# Shaping a nanobody against an HD domain-containing protein

The target is an HD domain-containing protein from Gammaproteobacteria: MNMIDKAREFAIERHGNQSYGQHPYWVHLDDVAKLAADFGERAVVISYLHDVVEDTPTTIKEIQENFSEFVADCVEIVTDEPGETRKLRKAKTYKKMASVHGELELALIVKAADRLANIKASLVNRSKKHMNMYQSEHDCFKKSAYRPGLCEALWSEMDKLIDKTKLQK

The starting nanobody, numbered sequentially, is: QVKLEESGGGLVQAGGSLRLSCAASGRTDSVDRTGWFRQTPGKERELVAAIGGGGGSAHYADSVKGRFTISRDNAKSTVYLQMNSLKPEDTAVYYCAAHIFALDDRYWGPGTQVTVSS

Modelled complex:
């Protein structure tokens, strides 16, 4: 069993019956993996694992033991920091991501893919409240996670969707 | 924002029952999943049970299957955990958590203590 299939099966098992709107959670995982597919096998592996620590009892140590230290480090980067409010949690996470350089920038690609997938799902479900939140966060998120030359197509699409929502306001 | 408030914890003898409630307020229309986690000092939190946003499928940890039942009252924005046949090893702080659809966010309640005496 290749590492992508292993990661997908692991994540589906750990997320169990968690939903993503009207769909099983694995639909979201597949969406993120598709957006990350051009960036290599490890990007797809991390995409499937990106929420297992946040949403399940899975630990970073379990990911390290089952996959690798590199994959575990990337999952840690994409996992939100603790805090009482969304604003506080995201501010701490953005600070963490801002310090990421080198090979670990693969985590930033996955985080961008994840956010783009969530923006698309929010648009499909016509959630103006979600889109307002993403609009308000976009500049800080981009300042933290964007790197010139890294996943430009994902950022270009995200920028367009954020701008389109402003016009429909 | 979603705000969660747990209630129903307390002291109970082994073999007894408790019913926990997790009342949600605020932006509850986007809640996809509500779960109960528990944590003892020095250990990582453990998923106990979870239920989907529409009151659909429930998921249980193996250690509580057949003893605990999770349910949802959407009209009251409340999720319940019925805990039967309680054992001393069920002693923990129980937290509810709500996953928000397509927002990459989770909200947690402050927790409620459950103590099962032998």
């Amino acid at each position: 069993m290749n590492m992508i299939d292993k990661a997908r099966e692991f994540a589906i098992e750990r997320h169990g019956n968690q939903s993503y709107g009207q769909h099983p959670y694995w639909v979201h995982l597949d969406d993120v993996a598709k957006l990350a597919a051009d960036f290599g096998e490890r990007a797809v592996v991390i995409s499937y694992l990106h929420d297992v620590v946040e949403d399940t009892p899975t630990t970073i140590k379990e990911i390290q033991e089952n996959f690798s230290e590199f994959v575990a480090d990337c999952v840690e980067i994409v996992t939100d920091e603790p805090g009482e409010t969304r604003k506080l949690r995201k501010a701490k996470t953005y600070k963490k991501m801002a310090s990421v350089h080198g090979e670990l920038e693969l985590a930033l690609i996955v985080k961008a893919a994840d956010r783009l997938a969530n923006i698309k799902a929010s648009l499909v479900n016509r959630s103006k409240k979600h889109m307002n939140m993403y609009q308000s966060e976009h500049d800080c998120f981009k300042k933290s996670a964007y790197r010139p030359g890294l996943c430009e197509a994902l950022w270009s699409e995200m920028d367009k969707l954020i701008d389109k929502t402003k016009l429909q306001k | 924002q979603v705000k969660l408030e747990e209630s129903g914890g307390g002291l109970v003898q082994a073999g007894g029952s408790l019913r926990l409630s997790c009342a949600a307020s605020g932006r509850t229309d986007s809640v996809d999943r509500t779960g109960w986690f528990r944590q003892t000092p020095g250990k990582e939190r453990e998923l106990v049970a979870a239920i989907g946003g529409g009151g659909g499928s429930a998921h249980y940890a193996d250690s509580v299957k057949g003893r605990f039942t999770i349910s949802r009252d959407n009209a009251k924005s409340t999720v319940y955990l019925q805990m039967n046949s309680l054992k001393p090893e069920d002693t923990a702080v129980y937290y509810c958590a709500a996953h928000i659809f397509a927002l990459d966010d989770r909200y947690w309640g402050p927790g409620t203590q459950v103590t099962v005496s032998s």

All structures and binding changes here are computed predictions, not measurements.

## CDR3 and its neighboring loops

Does R27→H/F101→Y compromise predicted binding relative to the starting design? Yes, severely, and no reliable pose emerges. Binder R27 originally sits by the like-charged target K129, while binder F101 rests against target Y20, G21, A121 and N125. An added hydroxyl may fit poorly there, though either replacement could be responsible.

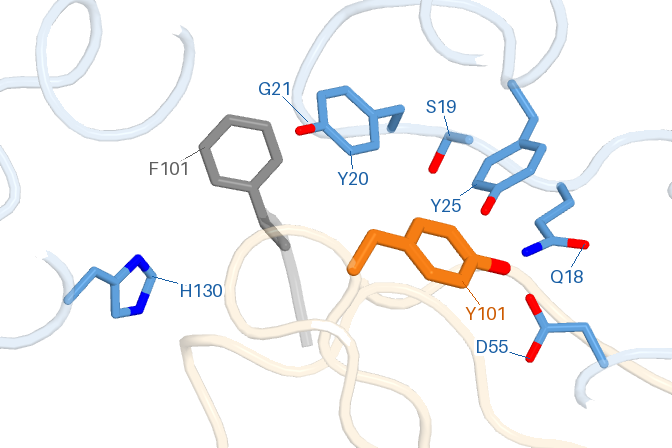
F101→Y near target Y20, G21 and H130, with the old side chain gray, the new one orange and target residues blue. Here and below, any dashes link polar atoms that lie close in one sampled model; some don't hold up in repeat predictions, and the text doesn't count them.

How does D32→N/H99→P fare against the running best? It is predicted to fare far worse, with no dependable placement. Binder D32 had hydrogen-bonded to target S19 and G21, while binder H99 only grazed the surface. Asparagine may weaken those bonds, or proline may distort CDR3.

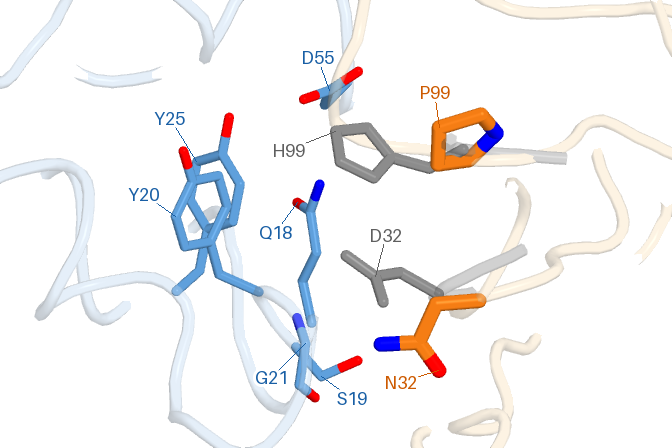
D32→N/H99→P laid onto the earlier pose, near target S19, G21 and D55.

Is A58→I/D104→W predicted to be an improvement? No, a large step backward, without a convincing pose. Binder A58 makes little contact, but its D104 forms salt bridges with target K90 and K111. Tryptophan plausibly brings too much uncharged bulk to that charged site.

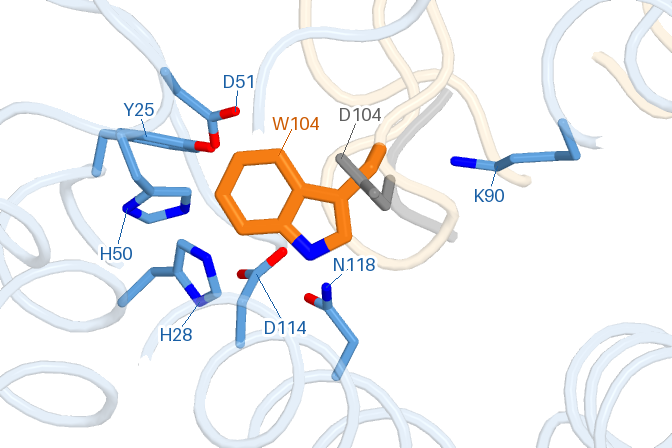
D104→W laid onto the earlier pose, near target D51, K90 and D114.

Would A58→K/R106→Y make predicted binding worse or better? Much worse, and the pose is again uncertain. Binder R106 pairs with the target's acidic D51, E54 and D55. Tyrosine cannot form those salt bridges, which may account for the loss.

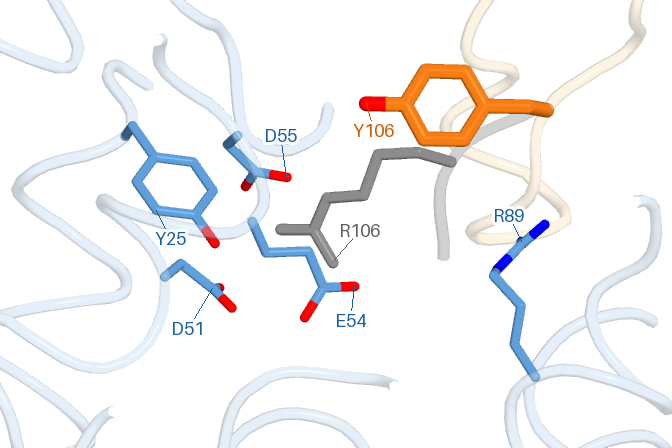
R106→Y beside target D51, E54 and D55.

Does H99→K/L103→V compromise modelled binding? No, it is a large improvement and becomes the running best. Where histidine made only glancing contact, binder K99 forms salt bridges with target D51 and D55. Binder V103 keeps leucine's backbone hydrogen bond to target R86 and its contact with H130 and M133, but no longer packs against R86 or Y134. Positive charge facing an acidic patch is the likeliest explanation, although both replacements arrive together and the pose shifts.

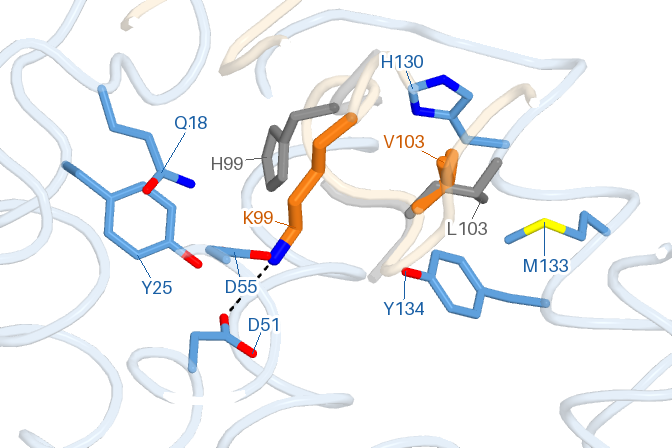
H99→K/L103→V among target D51, D55, H130 and M133.

## CDR1 and the contacts around it

How does R33→L/S57→E compare with the running best? It is predicted to fare worse. Binder L33 still touches target Q18 and D55 but lacks arginine's hydrogen bonds to H15 and Q18. Binder E57 only skims target N17, and binder H59 loses its bonds to the target backbone at E13 and G16. Either replacement might drive that loosening.

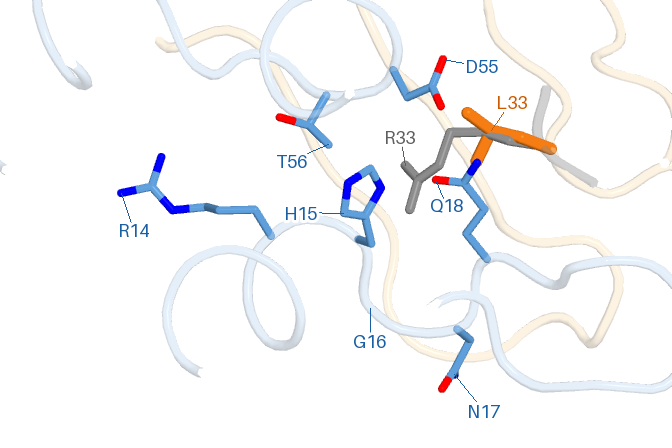
R33→L near target H15, Q18 and D55.

Is the S30→T/A102→S candidate expected to improve on the running best? No, it falls far behind. Binder position 30 makes no lasting contact either way. Binder S102 gains hydrogen bonds to target S122 and H130 but gives up alanine's packing against Y20. That small nonpolar contact may be worth more than polar bonds, which must compete with water.

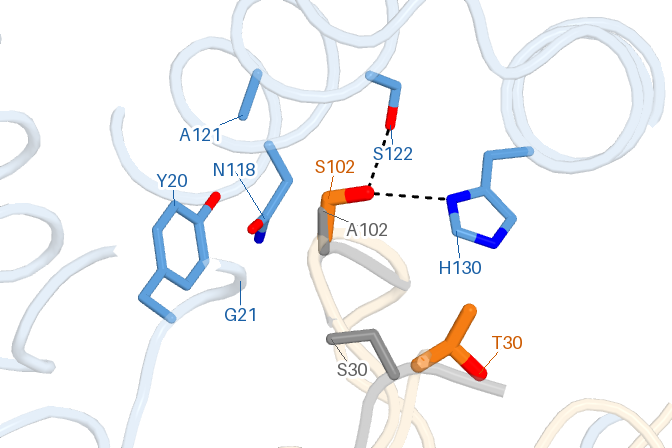
S30→T/A102→S with target Y20, A121, S122 and H130.

Would D32→E/G56→I make the nanobody a worse or better binder? Far worse, by prediction. Binder E32 still touches target S19 but loses aspartate's hydrogen bonds to S19 and G21, while binder I56 finds no stable partner. The charge is unchanged, so side-chain length may matter beside this target loop.

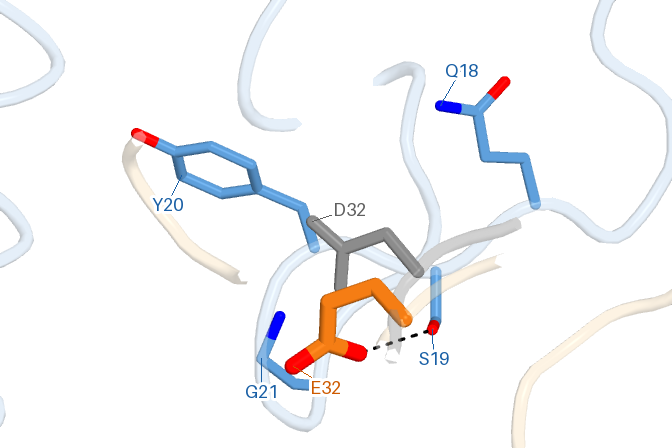
D32→E beside target S19, Y20 and G21.

Does R33→Y/D104→E compromise predicted binding? Yes, greatly. Binder Y33 lies against target Q18 and D55 without arginine's hydrogen bonds. Binder E104 keeps the salt bridge to target K90, trades K111 for R115 and loses its backbone bonds to R86 and K90. The longer acid may sit less well, despite having fewer acidic neighbors.

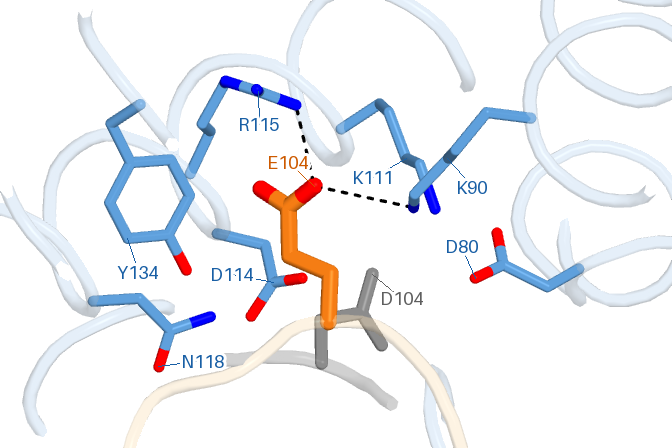
D104→E among target K90, K111, D114 and R115.

How does R33→A/A58→G fare against the target? It fares better in the prediction and becomes the running best. Binder A33 retains only packing against target Q18, so arginine's hydrogen bonds appear dispensable. Binder position 58 has no steady partner before or after. Elsewhere, binder G54 gains a backbone bond with target N17, and binder A102 reaches target N118. Smaller residues may let the loops settle closer.

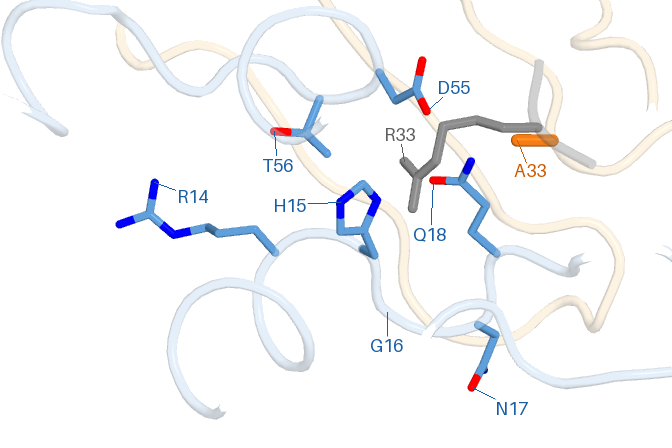
R33→A near target H15, N17 and Q18.

## CDR2 and the target loop around N17

Is G52→Q/R106→K predicted to be an improvement? No, a large setback. Binder Q52 presses against target N17 and Q18, which glycine only brushed, while binder D32 loses its backbone bond with target S19 and binder A33 leaves target Q18. Binder K106 keeps the salt bridge to target D55 and adds one to E54, so crowding by glutamine seems the likelier cause.

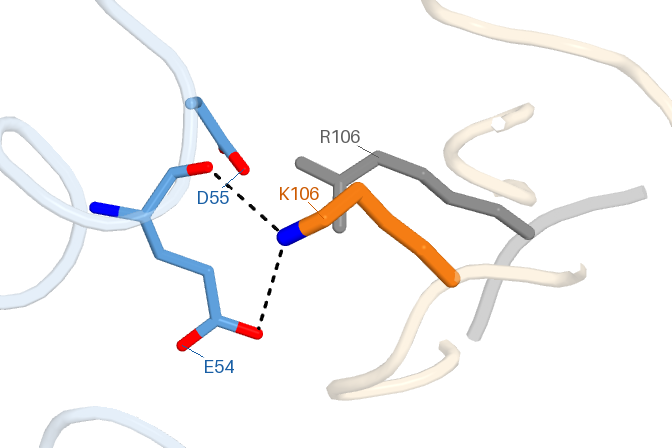
R106→K beside target E54 and D55.

Would D32→E/A50→G make computed binding worse or better? Worse. Binder E32 now reaches target Q18 and Y25, but loses the hydrogen bond to G21 and approaches the negatively charged D55. Binder G50 gives up alanine's faint contact with target D55. Once more, glutamate may be too long.

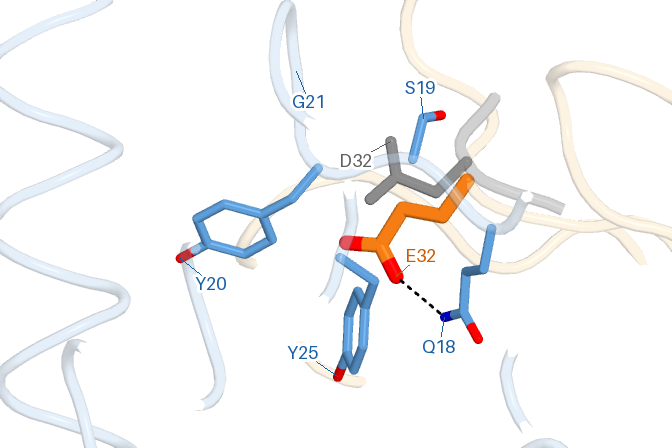
D32→E near target Q18, G21 and Y25.

Does G54→S/G55→S compromise expected binding? No, it roughly matches the running best, which stays in place. Both binder positions lose their backbone hydrogen bonds to target N17, while binder D32 gains one to target S19. The bonds to N17 therefore seem nonessential.

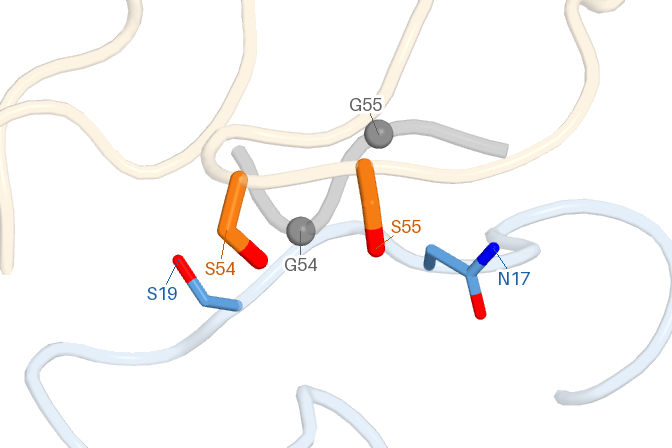
G54→S/G55→S beside target N17 and S19.

How does the D32→T/G54→Y candidate fare? Far worse, as modelled. Binder T32 keeps the backbone bond with target S19 but loses Y20 and G21, and binder Y54 loses glycine's bond to target N17. The serine candidate tolerated that last loss, which points toward threonine or toward tyrosine's bulk.

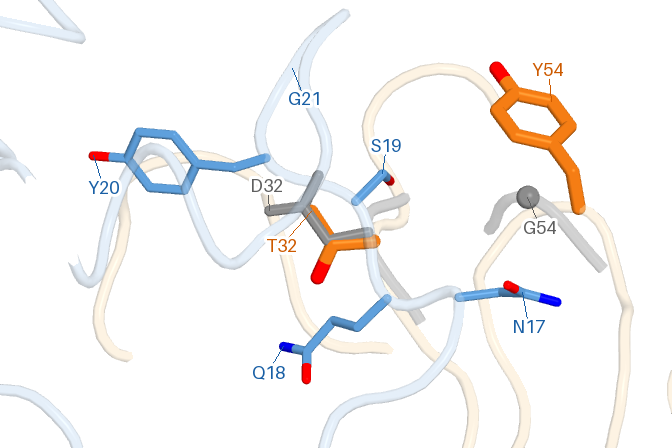
D32→T/G54→Y near target N17, S19, Y20 and G21.

Is G53→N/H59→Q predicted to improve on the running best? Yes, and both replacements are kept. Binder N53, like glycine, only brushes target N17, Q18 and S19. Binder Q59 keeps histidine's contact with target R14 and adds P57, while binder D32 regains a hydrogen bond to target S19. These additions may explain the gain, though neither replacement is tested alone.

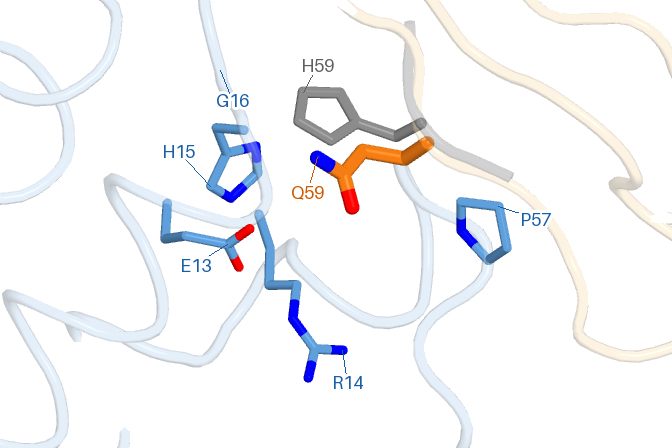
H59→Q near target R14 and P57.

## The whole interface

The best design carries R33→A/G53→N/A58→G/H59→Q/H99→K/L103→V. It has a confidently modelled interface and is predicted to bind far better than the start.

Its sequence is: QVKLEESGGGLVQAGGSLRLSCAASGRTDSVDATGWFRQTPGKERELVAAIGNGGGSGQYADSVKGRFTISRDNAKSTVYLQMNSLKPEDTAVYYCAAKIFAVDDRYWGPGTQVTVSS

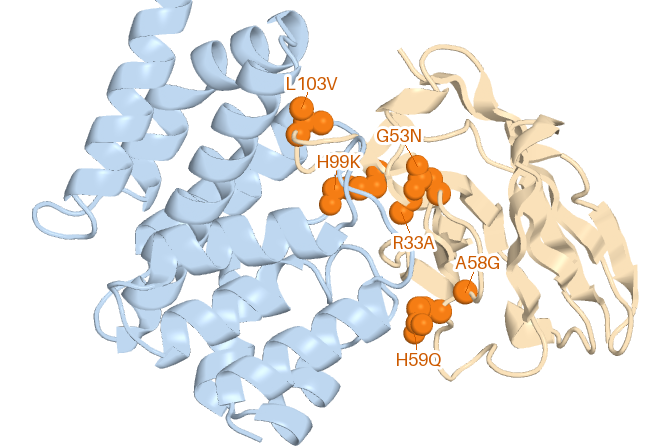
The final complex, with the target pale blue, the binder pale orange and side chains that differ from the start as orange spheres.

The predictions favor a CDR3 that matches the target's charges. Positive K99 and R106 on the binder face target D55, binder D104 pairs with target K90 and K111, and binder D105 pairs with target R86 and R89. Beside them, nonpolar binder F101 and A102 cover target Y20, and binder V103 meets target H130 and M133.

In the binder's other loops, they favor a short aspartate at 32 against target S19 to G21, small residues at 33, 52 and 58, and glutamine at 59 alongside asparagine at 53. They disfavor lengthening the acids at 32 or 104, adding hydroxyls at 101 or 102, and putting aromatic rings at 33, 54, 104 or 106. Because every replacement comes paired with another, each single-position preference remains an inference.